The starting design was a 114-residue nanobody set against a four-helix bundle protein from Campylobacterales. All structures and binding effects described here were predicted from computer models, and none was measured.

Target sequence: MGVSKEENSKRLRYIRLLGRFISGIIAWLSKADHPTKEQYDQKVDMNFRFLEKNEAVKLYKDEYTELEALGQKILDFRAGDETIETIKEELFYAQNQLEKRINARRYKKSKHDNHANDGW

Starting nanobody: DVQLQESGGGLVQAGGSLRLSCAASGSVDDFSKMGWWRQAPGKEREFVARITSGGIKRLADSVKGRFTISIDSAENTLALQMNRLKPEDTAVYYCFALNSRVYWGQGTQVTVSS

A model of the two together, with the target as the first chain:
């Protein structure tokens, strides 16, 4: 017996919101003009509180480990001595690596799906 | 909710030592990072040191070689050993800890007289 449709929907919504949290912080860093570490900490805290309002489920099984790690990296820069420029460099690099991995999976899946209808 | 309480501050002559402690109401093992910032009168807050849950330490250049940061899991405390203190180390020292939120202590005064 699997999880209910309602539970699965909540898990997928949480994963989607985690992705929006990550991309939202990185987009803000890309657009902000000379942001301070205090502004970084406040922005991260504010946006993460929105994510926390959703019911927490254990959605970070093996297949979501990289997304969870990136979110944790954003959280871990708070109260630290890293410059905004260092934070931008590390997060942009991590995001690019995640996008490359996702795109590689999509390419392999799309190629496989083109052949999947040969059989039933 | 997590509460942090610093102790160990005080008055010391230059060249002396102090050990600051930060007691946490939650387990120190549940934080991804803990550390110290300080603020001298009329100055902006200054990073001092932090330690990650994996034990990786970072200290500000101004205190490297003089300060040591550590976690005592048995006592559930974060510590800052401060050696060879200088008058410019005079400040209020604040501990911090973070998990999903960032928590700060109320601060402890360190005064280094010449």
């Amino acid at each position: 017996m699997g999880v209910s449709k309602e539970e699965n929907s909540k898990r997928l919504r949480y994963i989607r919101l985690l992705g929006r949290f990550i991309s939202g912080i990185i987009a803000w860093l890309s657009k902000a003009d000379h942001p301070t570490k205090e502004q970084y900490d406040q922005k991260v805290d504010m946006n993460f509180r929105f994510l926390e309002k959703n019911e927490a489920v254990k959605l970070y099984k093996d297949e979501y480990t990289e997304l969870e790690a990136l979110g944790q990296k954003i959280l871990d820069f708070r109260a630290g001595d890293e410059t905004i420029e260092t934070i931008k460099e590390e997060l942009f690099y991590a995001q690019n690596q995640l996008e490359k991995r996702i795109n590689a999976r999509r390419y392999k899946k799309s190629k496989h799906d083109n052949h999947a209808n040969d059989g039933w | 909710d997590v509460q942090l309480q610093e102790s160990g501050g005080g008055l010391v002559q230059a060249g002396g030592s102090l050990r600051l402690s930060c007691a946490a109401s939650g387990s120190v093992d549940d934080f991804s990072k803990m550390g110290w910032w300080r603020q001298a009168p009329g100055k902006e807050r200054e990073f001092v040191a932090r330690i990650t849950s994996g034990g990786i330490k970072r200290l500000a250049d101004s205190v490297k070689g003089r300060f040591t940061i550590s976690i005592d899991s048995a006592e559930n405390t974060l510590a800052l050993q401060m050696n060879r203190l200088k008058p410019e180390d005079t400040a209020v020292y604040y501990c911090f800890a973070l998990n999903s939120r960032v928590y700060w202590g109320q601060g402890t005064q360190v005064t280094v007289s010449s």

Residues are numbered sequentially along each chain, not by an antibody scheme. The nanobody sat over a helix end and the adjoining target loop, R78 to E82. Its CDR1 residues S32 and K33 hydrogen-bonded to target D76, and R58 of CDR2 formed a salt bridge with target D81. Framework residues W37, F47 and W104 lay against the loop, while CDR3 ran past target R78 toward F48 and E52. Every substitution below was made in the nanobody, starting from the running best.

## Trial 1: S100→T

S100 in CDR3 rested on target F48 and hydrogen-bonded to E52 and, through its backbone, to R78. S100→T was predicted to be a non-event for binding and was not kept. Threonine retained the F48 and R78 contacts but lost the bond to E52, suggesting that this bond was dispensable.

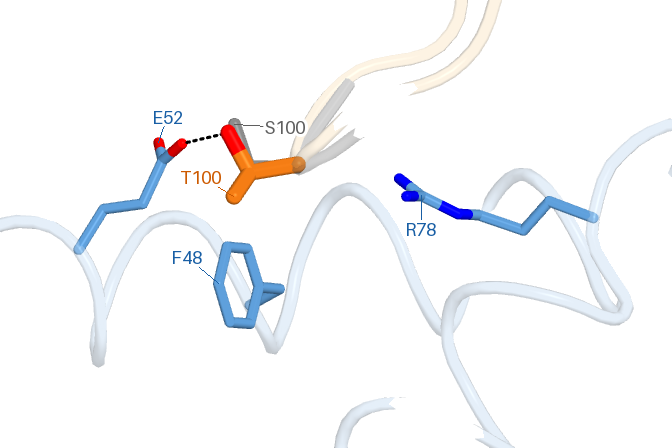
S100→T, with the old side chain in gray, the new one in orange and target F48, E52 and R78 in blue. Here and below, any dashes link polar atoms that lie close in one sampled model; the text follows the consensus of the predictions, so the two can differ.

## Trial 2: S100→I

The same serine, between target F48, E52 and R78, was replaced by isoleucine. With S100→I, binding was expected to be poorer, so serine stayed. The variant could not be placed reliably on the target. A wholly nonpolar side chain may have been ill suited to these partly charged surroundings.

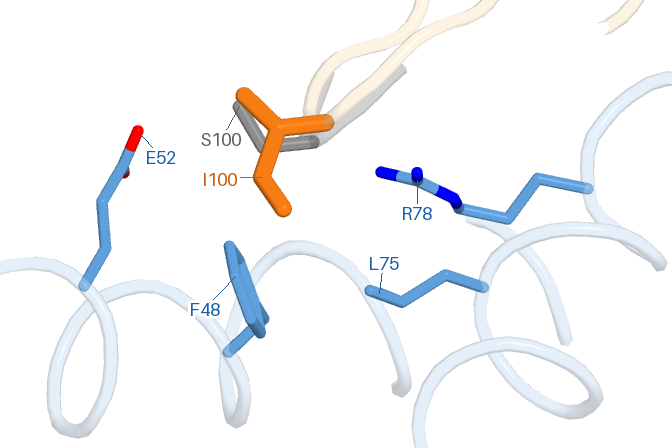
S100→I beside target F48, E52, L75 and R78.

## Trial 3: S100→K

S100→K exchanged the short hydroxyl side chain that bonded to target E52 for a long, positive one. According to the prediction, the nanobody held the target better, and this became the running best. Lysine kept the F48 and R78 contacts and hydrogen-bonded to target Q72 instead of E52. Its flexible stem probably let it lie against the aromatic ring while its charged tip reached polar partners.

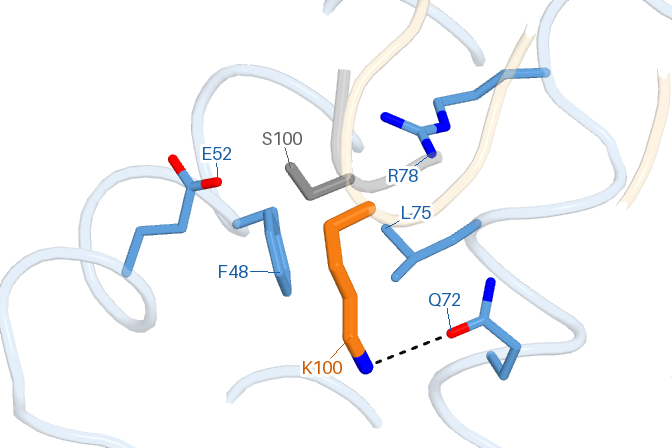
S100→K among target F48, E52, Q72, L75 and R78.

## Trial 4: V102→I

V102 in CDR3 lay against target R78. V102→I, which added one carbon, was a predicted loss for binding and was dropped. Isoleucine still touched R78 and also reached target D41 and D45. The extra contact was perhaps unhelpful because it pressed hydrocarbon against carboxylates that prefer water.

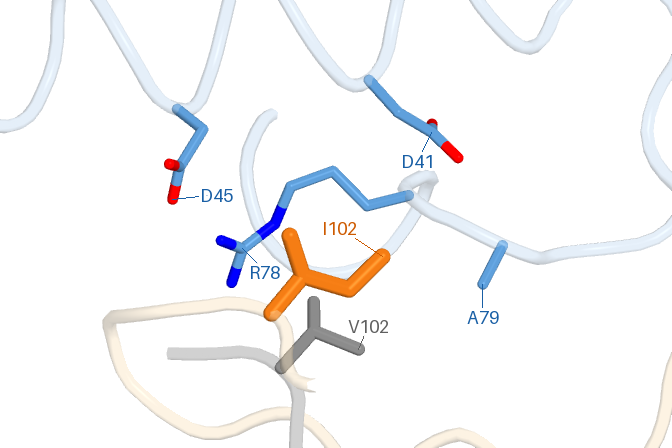
V102→I near target D41, D45, R78 and A79.

## Trial 5: R58→S

R58→S shortened the CDR2 residue that formed a salt bridge with target D81. Binding was expected to be far poorer, and arginine was retained. No dependable binding arrangement emerged. Serine has neither the reach nor the charge to pair with D81 as arginine did, which plausibly explained the loss.

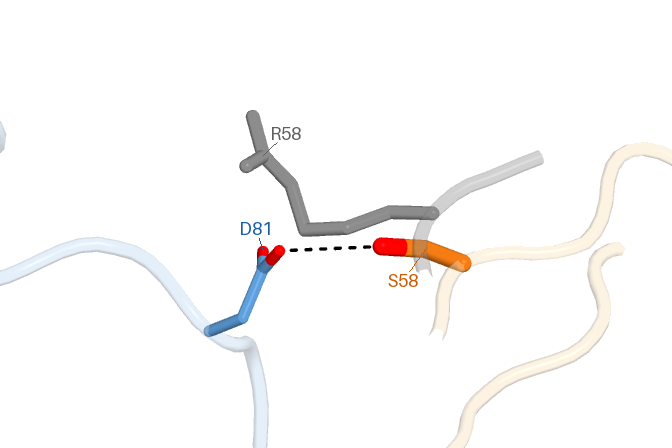
R58→S opposite target D81.

## Trial 6: N99→V

N99 in CDR3 hydrogen-bonded through its backbone to target R78. The prediction made N99→V far worse at holding the target, and it was discarded. The model found no convincing placement. The contacts did not explain this, since valine has the same backbone groups, but asparagine may have supported the shape of CDR3.

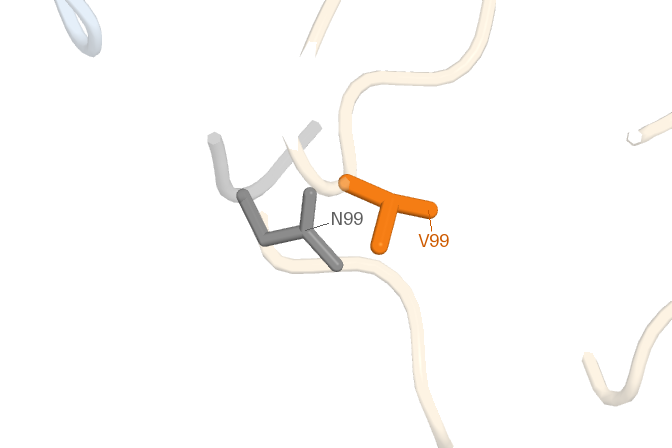
N99→V, with no target residue near enough to be drawn.

## Trial 7: V102→E

V102→E placed a negative charge where valine had leaned on target R78. This was a large predicted loss for binding, so valine remained. The variant's position on the target was uncertain. Although glutamate might have paired with R78, repulsion from the nearby target D41 and D45 could have outweighed that attraction.

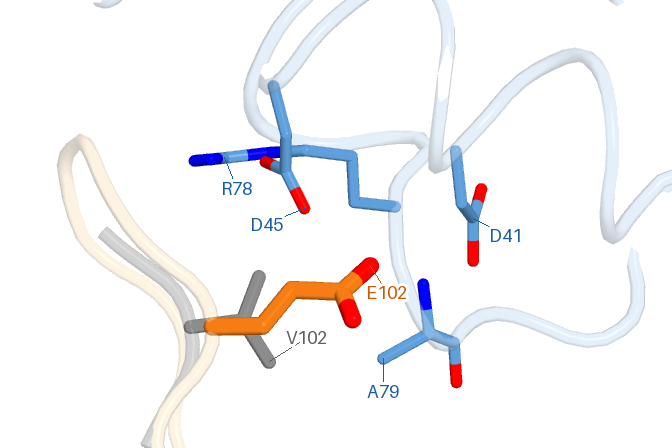
V102→E laid onto the earlier design's pose, with target D41, D45, R78 and A79.

## Trial 8: R101→W

In the running best, R101 of CDR3 touched target E52 and formed a salt bridge with it. With R101→W, binding was likely to be poorer, and the substitution was not kept. Tryptophan spread across target D45, F48, R49 and E52, but the bridge was gone. Nanobody S32 and L98 also lost their contacts with target D76, and K100 its bond to Q72, suggesting that the large ring had shifted the interface.

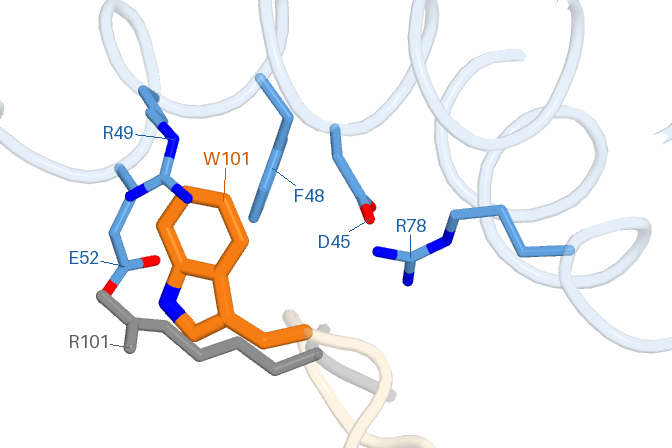
R101→W against target D45, F48, R49, E52 and R78.

## Trial 9: R101→F

R101→F replaced the same partner of target E52 with a smaller ring than tryptophan's. The nanobody was predicted to hold the target less well, so arginine stayed. Phenylalanine touched target D45, F48 and R49 but not E52, and the same D76 and Q72 contacts disappeared. Aromatic packing apparently did not repay the polar bonds lost.

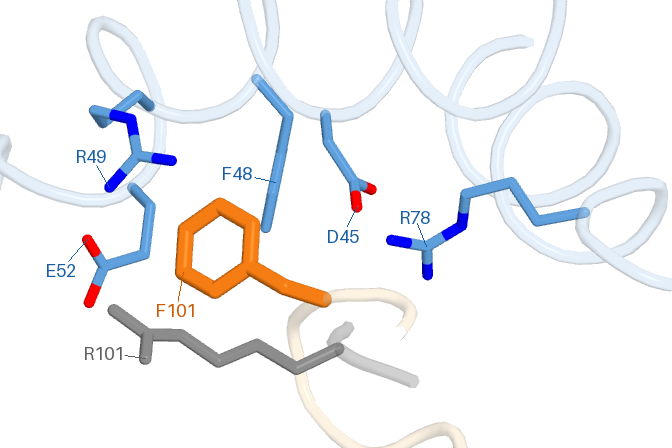
R101→F against target D45, F48, R49, E52 and R78.

## Trial 10: R101→H

R101→H put a compact, polar ring in place of the arginine bridging to target E52. The computed effect on binding was negligible, and the running best stood. Histidine rested on target F48 and E52 and hydrogen-bonded to E52. Together, the variants at this position suggested that a polar bond to E52 mattered more than a full positive charge.

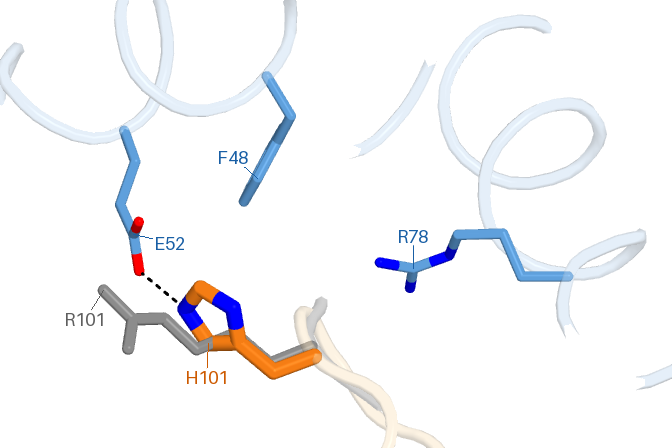
R101→H beside target F48, E52 and R78.

## Trial 11: R58→V

R58→V introduced a short, nonpolar side chain at the salt bridge to target D81. Binding was expected to be poorer, and valine was not adopted. It only grazed D81, and nanobody K33 lost a hydrogen bond to the backbone of target R78. Nanobody R50, however, formed salt bridges with target D81 and E82, which may explain why the loss was smaller than with serine.

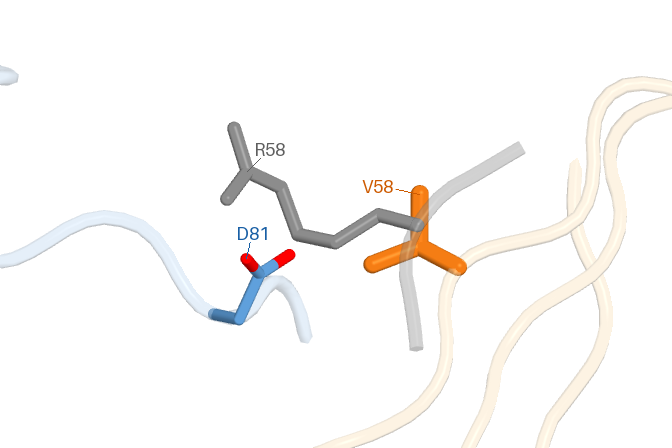
R58→V opposite target D81.

## Trial 12: N99→L

N99→L replaced the asparagine whose backbone bonded to target R78 with a nonpolar residue of similar size. According to the prediction, the nanobody held the target far worse, and asparagine was retained. Again no trustworthy complex was obtained. Leucine lacks valine's branch next to the backbone, so the shared problem was more plausibly the missing amide.

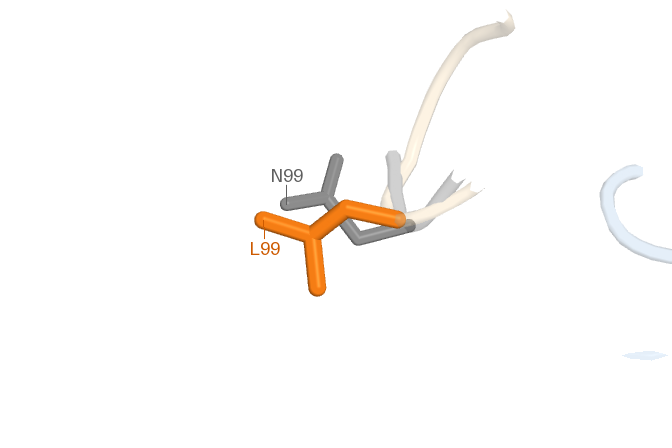
N99→L laid onto the earlier design's pose, with no target residue near enough to be drawn.

## Trial 13: K100→R

K100 touched target F48 and hydrogen-bonded to Q72 and, through its backbone, to R78. K100→R made little predicted difference to binding, and lysine was carried forward. Arginine preserved the F48 and R78 contacts without bonding to Q72. The advantage over serine therefore seemed to come from length and positive charge more than from that particular bond.

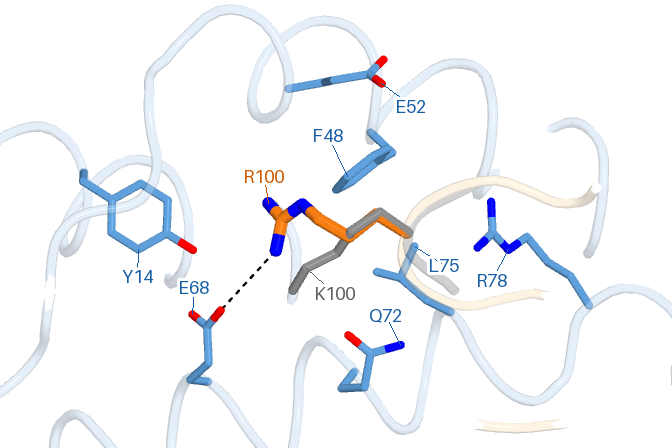
K100→R with target residues including F48, E52, E68, Q72 and R78.

## Trial 14: K100→F

K100→F put an aromatic ring where lysine had lain on target F48 and reached Q72. Binding was expected to be far poorer, so lysine stayed. The variant had no well-defined position on the target. As with isoleucine, the result suggested that this site favored a polar end group despite the neighboring F48.

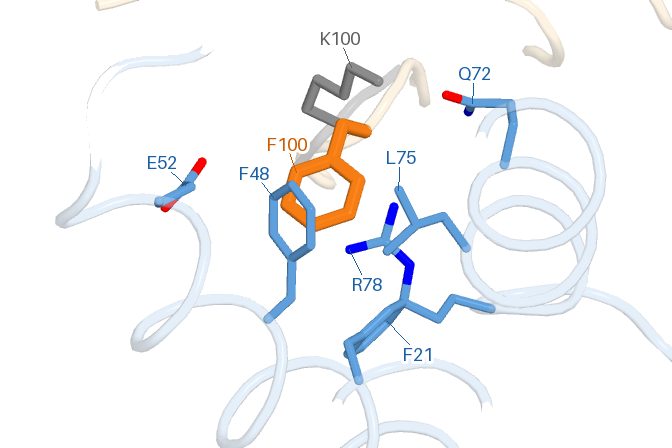
K100→F laid onto the earlier design's pose, with target F21, F48, E52, Q72, L75 and R78.

## Trial 15: R58→K

R58→K exchanged one positive side chain for another at the salt bridge with target D81. The nanobody was predicted to be no better or worse at holding the target, and arginine was kept. Lysine lay against D81 and preserved the bridge. Set beside serine and valine, this pointed to reach and charge as the useful properties.

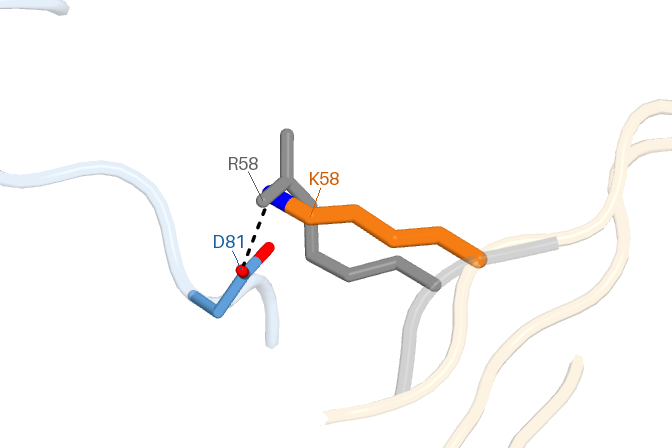
R58→K opposite target D81.

## Trial 16: S32→T

S32 in CDR1 hydrogen-bonded to target D76. S32→T was a predicted gain for binding and joined K100 in the running best. Threonine kept the bond, and nanobody W37 gained contact with target G80. The added methyl group may have steadied CDR1 and seated the nanobody more closely on the target loop.

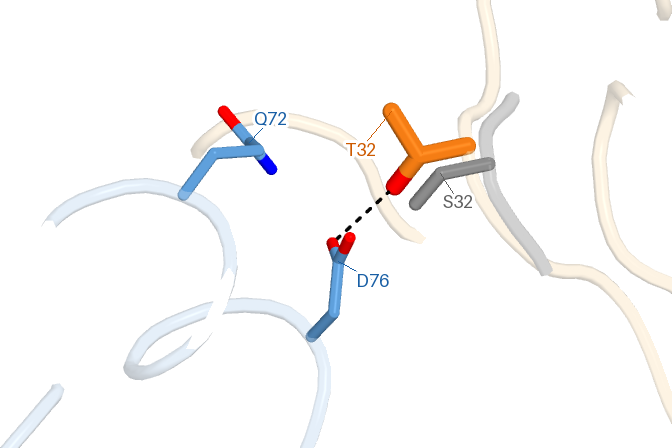
S32→T beside target Q72 and D76.

## Trial 17: F96→W

F96, at the base of CDR3, sat against target A79, as did nanobody W37 and W104. With F96→W, binding was likely to be far poorer, and phenylalanine was retained. The model could not settle on a placement. The larger ring probably crowded the space that received A79.

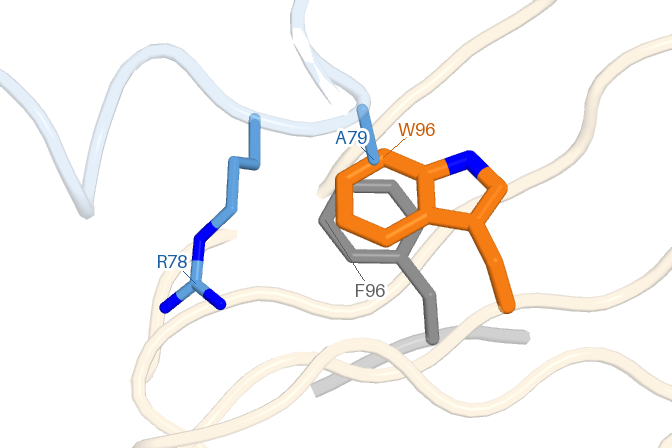
F96→W next to target R78 and A79.

## Trial 18: T32→Y

T32→Y replaced the small residue bonded to target D76 with one carrying its hydroxyl on a long ring. The prediction made the nanobody far worse at holding the target, so threonine stayed. No reliable complex resulted. Tyrosine was probably too long to present its hydroxyl to D76 without colliding with the target helix.

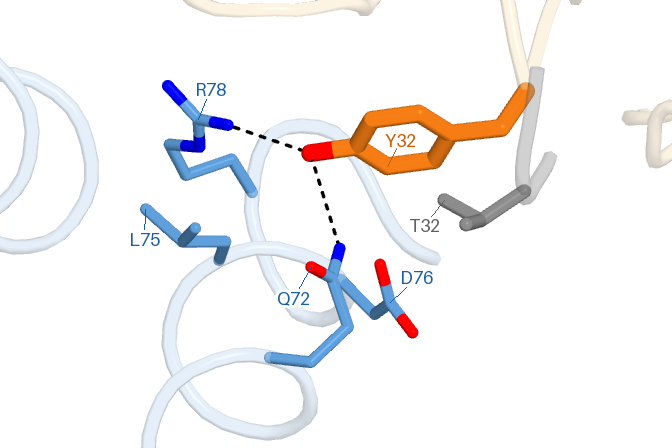
T32→Y near target Q72, L75, D76 and R78.

## Trial 19: K33→R

K33 in CDR1 hydrogen-bonded to the backbone of target D76 and R78. K33→R was a predicted gain for binding and became the running best. Arginine kept the D76 bond, gave up the one to R78 and formed a salt bridge with target E82, while nanobody R50 gained a bridge to D81. The broad guanidinium group probably helped by engaging a backbone carbonyl and a carboxylate at once.

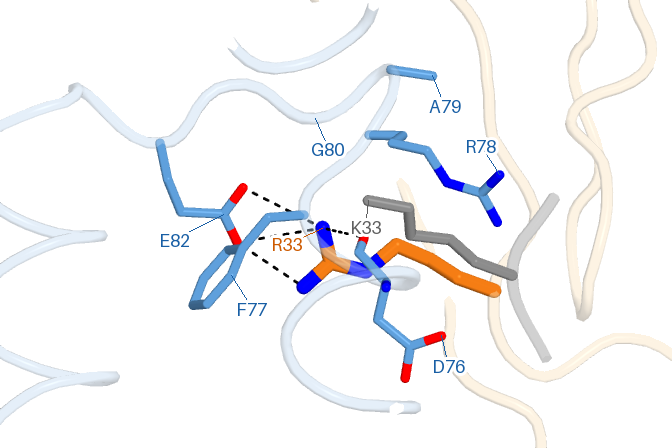
K33→R along target D76, F77, R78, A79, G80 and E82.

## The resulting design

The best design overall carried S32→T/K33→R/S100→K. Its interface was modelled with confidence, and it was predicted to bind far better than the starting nanobody.

Final nanobody: DVQLQESGGGLVQAGGSLRLSCAASGSVDDFTRMGWWRQAPGKEREFVARITSGGIKRLADSVKGRFTISIDSAENTLALQMNRLKPEDTAVYYCFALNKRVYWGQGTQVTVSS

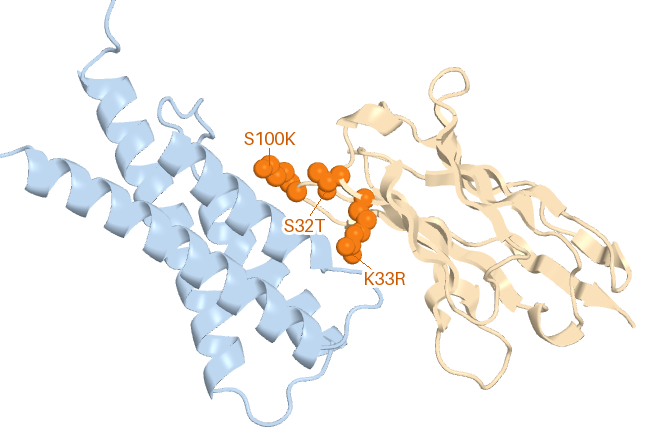
The final complex, with the target in pale blue, the nanobody in pale orange and the side chains that differ from the start as orange spheres.

The predictions favored positive side chains facing the target's acidic D81 and E82. Nanobody R33 and R50 supplied these salt bridges in the final model. R58 no longer made a direct contact there, although earlier trials had favored arginine or lysine over short residues at that position. Target D76 was best met by a small hydroxyl side chain at nanobody position 32, preferably threonine. Target A79 nestled among nanobody W37, F96 and W104, with F47 against D81 and L98 against D76.

In CDR3, the predictions favored asparagine at 99, which in the final model bonded to target Q72 as well as R78. They also favored lysine or arginine at 100 over target F48, arginine or histidine at 101 to bond with E52, and valine at 102 against R78. The substitutions to avoid were nonpolar residues at 99 to 101, larger rings at 32 and 96, and added bulk or negative charge at 102. On this largely charged surface, well-placed polar groups were predicted to serve better than extra hydrophobic contact.